User: The surface that this binder covers on its target, GhoS, is built mainly from helix faces and loops. Small alanines and a few other greasy side chains give it a largely nonpolar character, while an arginine and a glutamine add polar spots. GhoS is the endoribonuclease antitoxin of a type V toxin-antitoxin system, here from Herbaspirillum, and the sequence may be only one domain of it. The binder is a nanobody, which usually grips through three loops, CDR1 to CDR3. Structures and binding effects alike are computed, not measured, and may be mistaken.

Target sequence: MNESYLVRVELHDAQWSHYETLHQQMARAGFSRAIRGDDGNLYQLPDATYTVQDSPASLQTVQNAAEAAARATGRKYGLISSNFKSASWNGLPIVPRSQRAA
Starting binder sequence: QVQLVESGGGLVQAGGTLKLSCAASGSISSFYYMAWYRQAPGKQRELVASIRILLGPKYADSVKGRFTISKDNAENTLYLRMNSLKPEDTAVYYCKADDFAGGRNYRYWGQGTQVTVSS

The two are predicted to dock like this:
Amino acid sequence: MNESYLVRVELHDAQWSHYETLHQQMARAGFSRAIRGDDGNLYQLPDATYTVQDSPASLQTVQNAAEAAARATGRKYGLISSNFKSASWNGLPIVPRSQRAA
Amino acid sequence: QVQLVESGGGLVQAGGTLKLSCAASGSISSFYYMAWYRQAPGKQRELVASIRILLGPKYADSVKGRFTISKDNAENTLYLRMNSLKPEDTAVYYCKADDFAGGRNYRYWGQGTQVTVSS
Repeated sequence: MNESYLVRVELHDAQWSHYETLHQQMARAGFSRAIRGDDGNLYQLPDATYTVQDSPASLQTVQNAAEAAARATGRKYGLISSNFKSASWNGLPIVPRSQRAA
Repeated sequence: QVQLVESGGGLVQAGGTLKLSCAASGSISSFYYMAWYRQAPGKQRELVASIRILLGPKYADSVKGRFTISKDNAENTLYLRMNSLKPEDTAVYYCKADDFAGGRNYRYWGQGTQVTVSS
């Protein structure tokens, strides 16, 4: 059974460049900074918040991949990974088609 | 340093089945990406199937429904099961792996295994 996961990462004593590294490494692992709504649009998640939807990976695999991405920044960090069945949000901008990853 | 060695290629009649293996000399459990590519004579190397650490398998349109990619982390081996083979599947098949975890930037290729499909 595939699951959807949400990950939030906080880097400690970090600058923009450390978060850029985090975003790049999370993307390489297959995480997205957006969530797909029922309307088919992608919504940009809050800072350092990531999803992987309809994943065959276990929670442990997701957690391990997120930790590896955080470690690549060289900063101390806190993070949480959770599966989810549903999500609700407000105030998230829609990601334009021209900015979506291939 | 990880080495990838492909095996399982050969000559097979159209409609036949082959199972390719890509044995890694080290652990593959943390690899972000593993894939099979193929290259026919005079053509560019093309993606056949890939498996990503967090996402399900992905297939080229030309092989969907016929080929299955899988990996076995305990055996450090990537597989490609090829059913309903066609002459146009004739190519050298290459295994690829990307190890990007923790800021690493290693890409590994195998040396390839020949698949020849006769009509």

How does this parent sequence sit on the target?

Advisor: Numbering runs straight along each chain, not by an antibody scheme. In the model, binder Leu54 in CDR2 goes deepest, packing against target Ala29, Phe31, Val52, Thr61, Val62 and Ala65, while its backbone hydrogen-bonds to target Ser55. Its neighbor Ile53 packs on Ala29. In CDR1, Tyr32 lies against Arg28 and Ala29. In CDR3, Phe100 packs on Arg28, Asn105 hydrogen-bonds to it, and Arg107 sits close to it despite the matching positive charge. Each variant is compared with the parent sequence of the moment, which changes only when I say a mutation is carried forward.

User: Start with CDR3. What does Phe100Ile do?

Advisor: Phe100Ile is disfavored by the calculation, so the parent sequence stands. Phe100 lays an aromatic ring against target Arg28. Isoleucine is greasy too, but has no ring, and losing that flat contact with the arginine may be the cost. The model gives no reliable placement for the variant, so its new contacts can't be read.

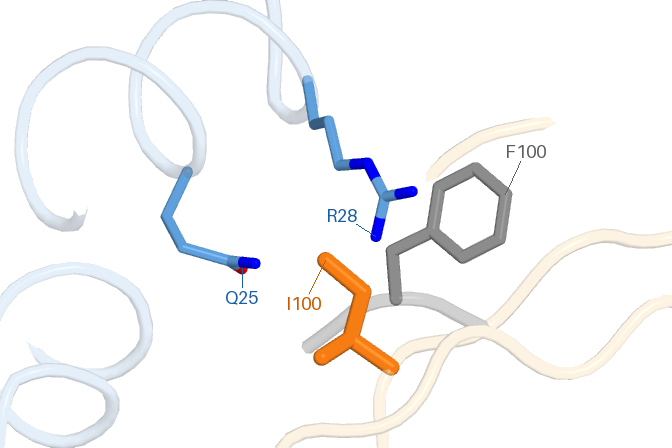
Phe100Ile in close-up, with the old side chain in gray, the new one in orange, and target residues Gln25 and Arg28 in blue. Each close-up shows one of several predicted models, with close polar atoms joined by dashes; the text goes by what most predictions agree on, which may be fewer bonds.

User: And Tyr106Arg, also in CDR3?

Advisor: This variant is predicted to bind worse, and Tyr106 is kept. Tyr106 makes no steady contact with the target in the parent sequence, and the arginine's position is uncertain. The contacts therefore don't explain the drop.

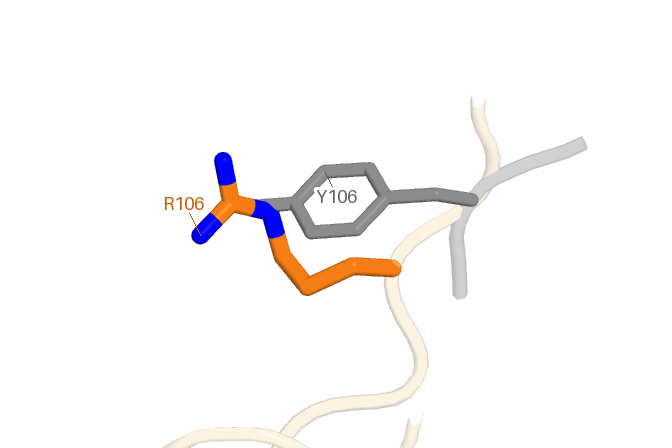
Tyr106Arg in close-up, with no target residue near enough to be drawn.

User: One position earlier, what about Asn105Val?

Advisor: Predicted affinity falls steeply with Asn105Val, and the mutation is not kept. Asn105 hydrogen-bonds to target Arg28. Valine's side chain is nonpolar and cannot replace that bond, which is a likely reason for the loss. Where the valine ends up is not confidently modelled.

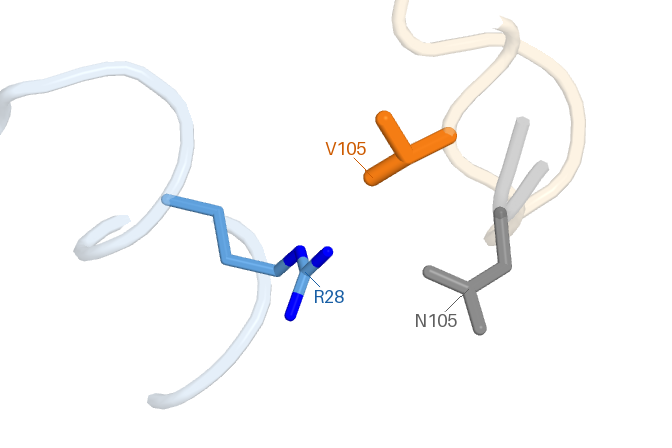
Asn105Val in close-up, with target residue Arg28.

User: Moving to CDR2, how does Leu54Tyr fare?

Advisor: Leu54Tyr is strongly disfavored by the calculation, leaving the parent sequence as it was. Leu54 fills a mostly nonpolar patch formed by target Ala29, Phe31, Val52, Thr61, Val62 and Ala65. Tyrosine is bulkier and carries a polar hydroxyl, so it probably suits that space poorly. No dependable pose emerges to show how it would sit.

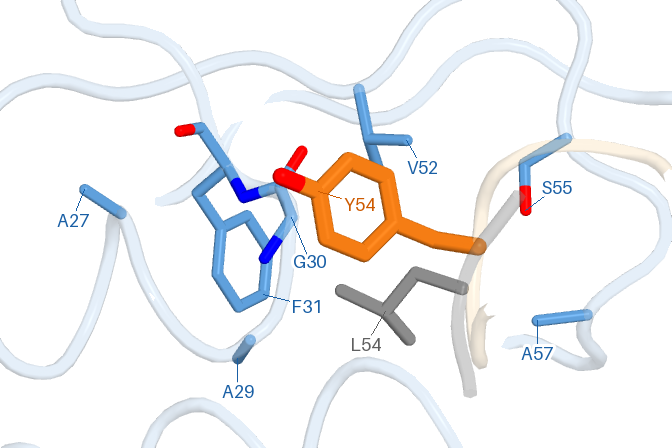
Leu54Tyr in close-up, with target residues including Ala29, Phe31, Val52 and Ser55.

User: Next door, what happens with Ile53Trp?

Advisor: Predicted binding is greatly reduced, and Ile53 remains. Ile53 makes a modest nonpolar contact with target Ala29. Tryptophan is also greasy but far larger, and its bulk may be more than this spot can take. That remains a guess, because the variant's pose is too uncertain to show a clash or a new contact.

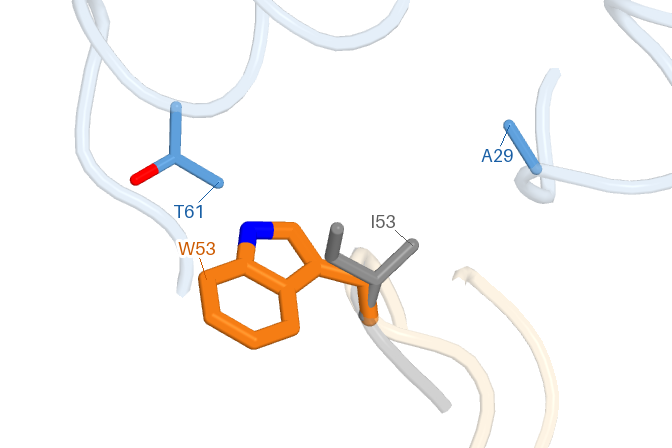
Ile53Trp in close-up, with target residues Ala29 and Thr61.

User: In CDR1, what does Tyr32Leu do?

Advisor: It is predicted to diminish binding severely, so Tyr32 stays. The tyrosine packs on target Arg28 and Ala29, one charged residue and one small nonpolar one. Leucine could still offer a greasy surface, but it lacks the aromatic ring and the hydroxyl, and one or both may matter here. The leucine's own contacts can't be established from the model.

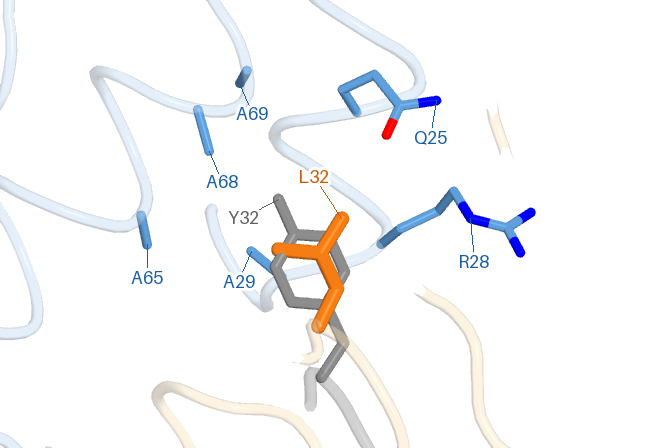
Tyr32Leu in close-up, with target residues including Arg28, Ala29 and Ala65.

User: Back at position 105, how about the smaller Asn105Ala?

Advisor: Asn105Ala is predicted to bind much worse, and the parent sequence is unchanged. Alanine, like valine at this position, has no polar group to hydrogen-bond with target Arg28. Both replacements are heavily penalized although they differ in size, which suggests that the lost polarity matters more than the volume. The alanine variant, too, lacks a trustworthy pose.

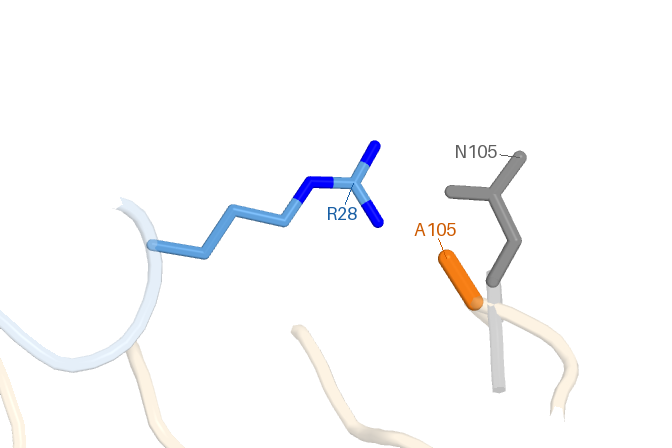
Asn105Ala in close-up, with target residue Arg28.

User: What about Gly103Ala, a very small change in CDR3?

Advisor: Predicted affinity falls, though not as steeply as for the Asn105 variants, and Gly103 is kept. The glycine only grazes target Gln25 and Ala72, and the alanine makes similarly slight contact with Arg71 and Ala72. Meanwhile, binder Ile53 loses its packing on Ala29. The added methyl group may shift the binder a little, but contacts this light leave the cause open.

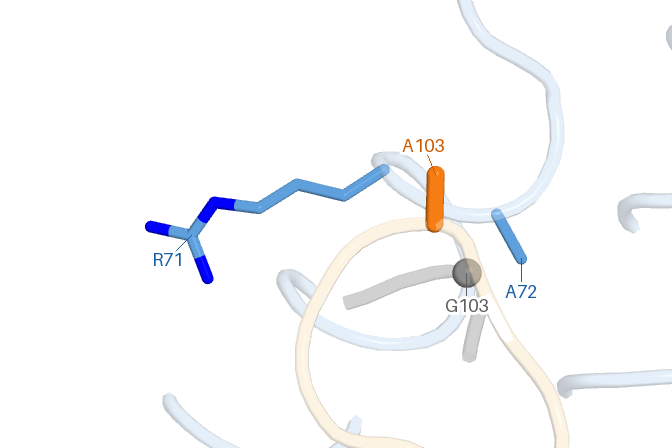
Gly103Ala in close-up, with target residues Arg71 and Ala72.

User: Arg107 sits close to a target arginine. What does Arg107Glu do?

Advisor: It is strongly disfavored by the calculation, and Arg107 remains. On charge alone this is surprising: Arg107 lies near target Arg28, where two positive charges should repel, and a glutamate could attract instead. The variant gives no clear pose, and the known contacts don't explain the result. Arg107 may have a role that the contacts miss.

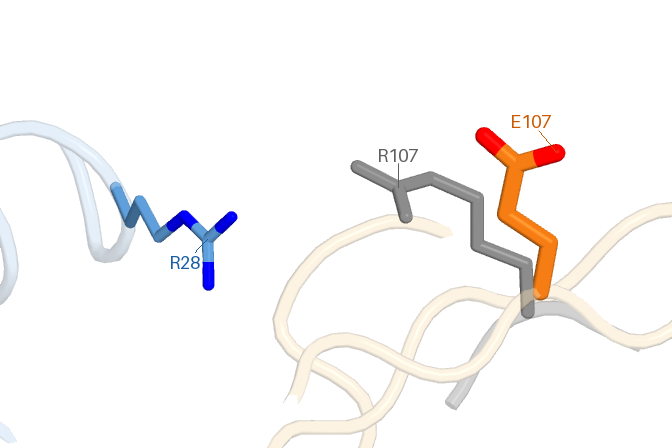
Arg107Glu in close-up, with target residue Arg28.

User: And a second replacement at position 100, Phe100Leu?

Advisor: Predicted binding is reduced, so Phe100 stays. This time the new contacts are visible: Leu100 packs on target Gln25 and Ala68 instead of Arg28. Elsewhere, binder Leu55 gains packing on Gly30, while Ile53 loses Ala29. Like isoleucine, leucine is greasy but not aromatic, so the ring against Arg28 appears to be worth more than the nonpolar contacts that replace it.

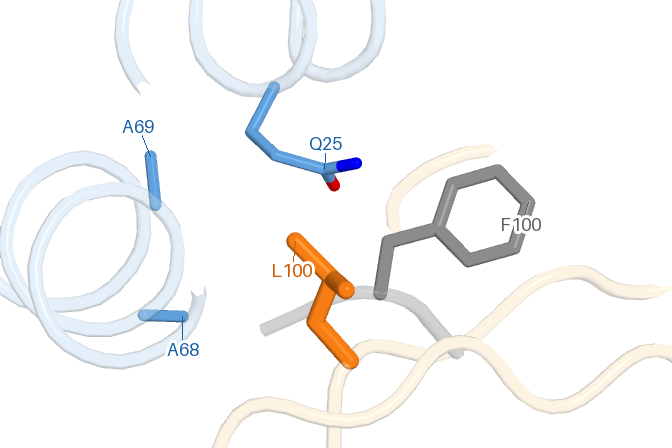
Phe100Leu in close-up, with target residues Gln25, Ala68 and Ala69.

User: What if position 32 loses its side chain altogether, as in Tyr32Gly?

Advisor: Predicted affinity drops heavily, and the parent sequence is retained. Glycine has no side chain to cover target Arg28 and Ala29, so the tyrosine's packing there must go. Leucine was also strongly penalized at this position, so a merely greasy group doesn't seem to be enough. The glycine variant's overall placement is unclear.

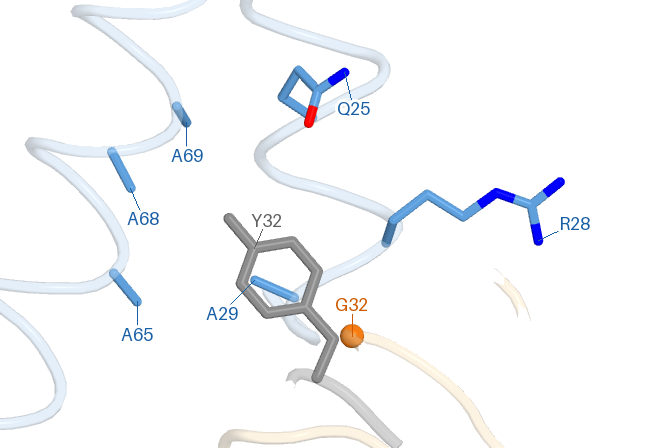
Tyr32Gly in close-up, with target residues including Arg28, Ala29 and Ala65.

User: Returning to CDR2, how does Ile53Leu do?

Advisor: Ile53Leu is predicted to boost binding and is carried forward, so the parent sequence now has Leu53. Ile53 packed on target Ala29, whereas Leu53 packs on Thr61. The backbone of binder Gly103 also gains a hydrogen bond to Gln25. Leucine is the same size as isoleucine but branches differently, which may let it reach Thr61 without the bulk of tryptophan.

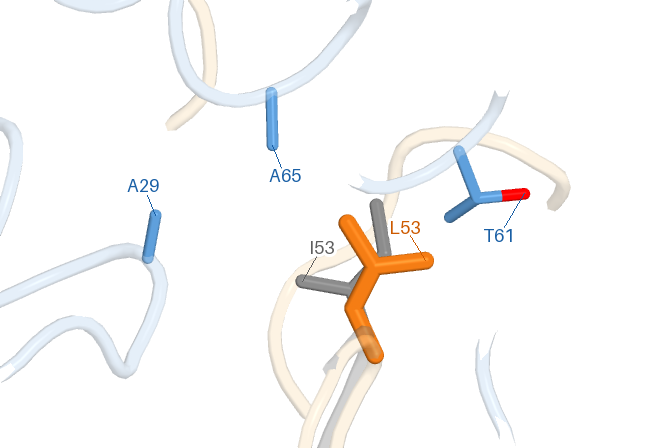
Ile53Leu in close-up, with target residues Ala29, Thr61 and Ala65.

User: With Leu53 in place, what does Arg107Asp do?

Advisor: The variant is predicted to bind far worse, and Arg107 is kept. Aspartate is shorter than glutamate but carries the same negative charge, and both fail by a wide margin in the calculation. An opposite charge near target Arg28 evidently doesn't compensate for losing Arg107. With no firm pose, the contacts again leave the reason unexplained.

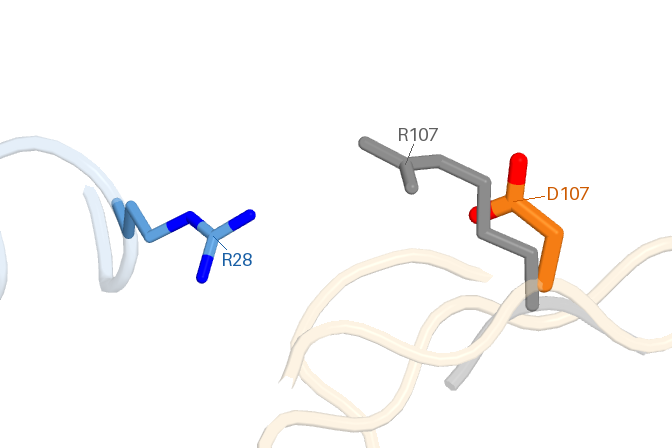
Arg107Asp in close-up, with target residue Arg28.

User: What about Pro57Thr, toward the end of CDR2?

Advisor: Predicted binding is improved, and Thr57 joins Leu53 in the parent sequence. Neither the proline nor the threonine makes steady contact with the target, and the one recorded change is a loss: binder Leu55 no longer packs on Val52. Contacts therefore don't account for the gain. Proline restricts the backbone more than threonine does, so an effect on the loop's shape is possible but not shown.

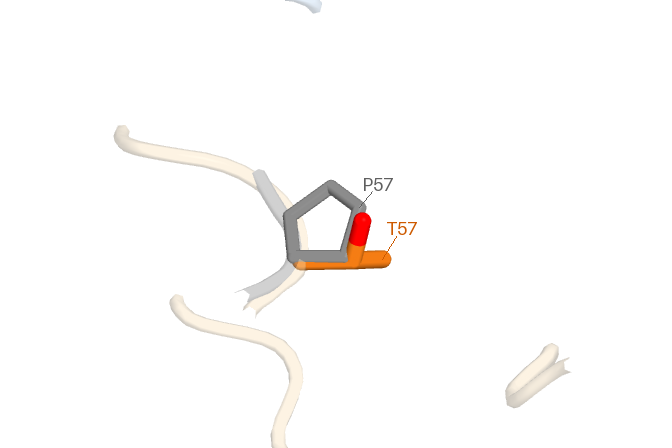
Pro57Thr in close-up, with no target residue near enough to be drawn.

User: Now Asp98Glu in CDR3, which keeps the negative charge?

Advisor: Asp98Glu is heavily disfavored by the calculation, so Asp98 stays. Asp98 makes no steady target contact, while Glu98 forms a salt bridge with Arg28. Around it, however, binder Phe100 leaves Arg28 for Gln25 and Ala72, Asn105 packs on Arg28, and the Gly103 backbone loses its hydrogen bond to Gln25. The longer side chain may gain its salt bridge at the expense of the arrangement around it.

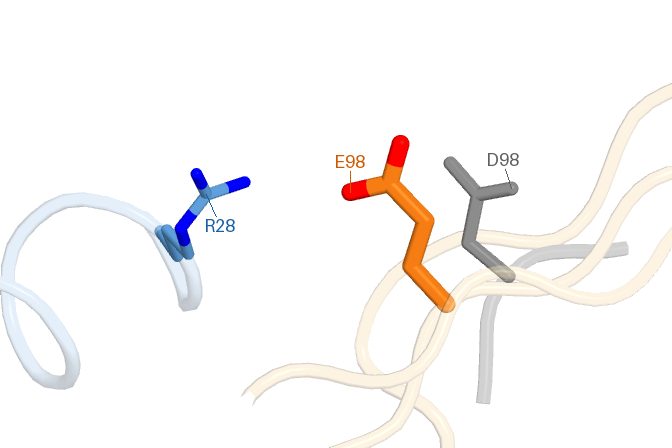
Asp98Glu in close-up, with target residue Arg28.

User: Does Asn105Val look any different in this updated parent sequence?

Advisor: No, predicted affinity again falls sharply, and Asn105 is kept. Here the valine's contacts can be seen: it packs on target Arg28 where the asparagine hydrogen-bonded to it. Phe100 also moves from Arg28 to Gln25 and Ala72, and the Gly103 backbone loses its bond to Gln25. Nonpolar packing seems a poor substitute for a polar partner beside this arginine.

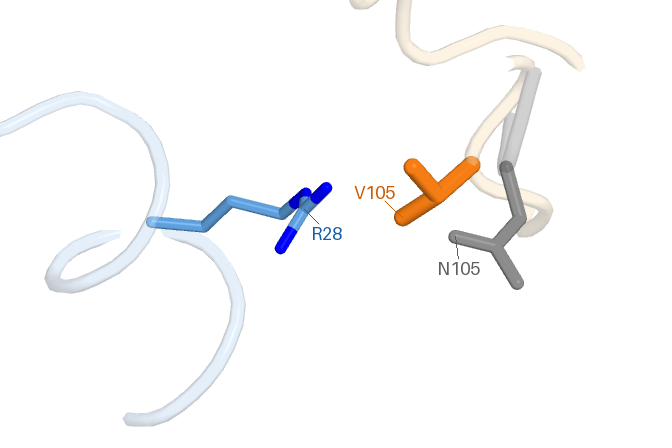
Asn105Val in the updated parent sequence, in close-up with target residue Arg28.

User: Which sequence is best overall, then?

Advisor: The best is the parent sequence carrying Ile53Leu/Pro57Thr, which is predicted to bind far better than the starting one.

Final binder sequence: QVQLVESGGGLVQAGGTLKLSCAASGSISSFYYMAWYRQAPGKQRELVASIRLLLGTKYADSVKGRFTISKDNAENTLYLRMNSLKPEDTAVYYCKADDFAGGRNYRYWGQGTQVTVSS

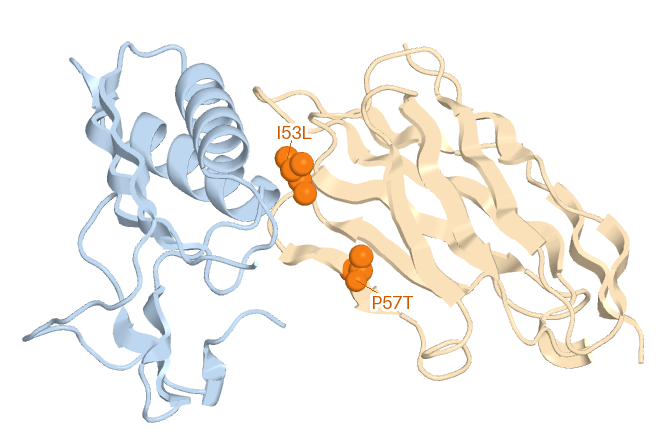
The whole final complex, with the target in pale blue, the binder in pale orange, and the side chains that differ from the start as orange spheres.

User: What does this target want from a binder?

Advisor: The predictions favor a nonpolar CDR2 tip joined to a CDR1 and CDR3 that surround target Arg28. At position 54, leucine suits the greasy patch around Ala29, Phe31, Val62 and Ala65, and the larger tyrosine is best avoided. At 53, leucine is preferred to isoleucine, and tryptophan does badly.

Around Arg28, the predictions favor aromatic side chains at 32 and 100: leucine falls short at both, as do glycine at 32 and isoleucine at 100. Position 105 needs a polar side chain that can hydrogen-bond to Arg28, as asparagine does; alanine and valine cannot. Gly103 is better left alone, though alanine is its only tested replacement.

Arg28 also warns against designing by charge alone. Acidic residues at 107 are strongly disfavored, and Glu98 is too, even with its salt bridge. Keeping Arg107 and Asp98 is the safer choice, although the contacts don't fully say why. Tyr106 and Thr57 are also favored without touching the target steadily, so a position away from the interface can still matter to the prediction.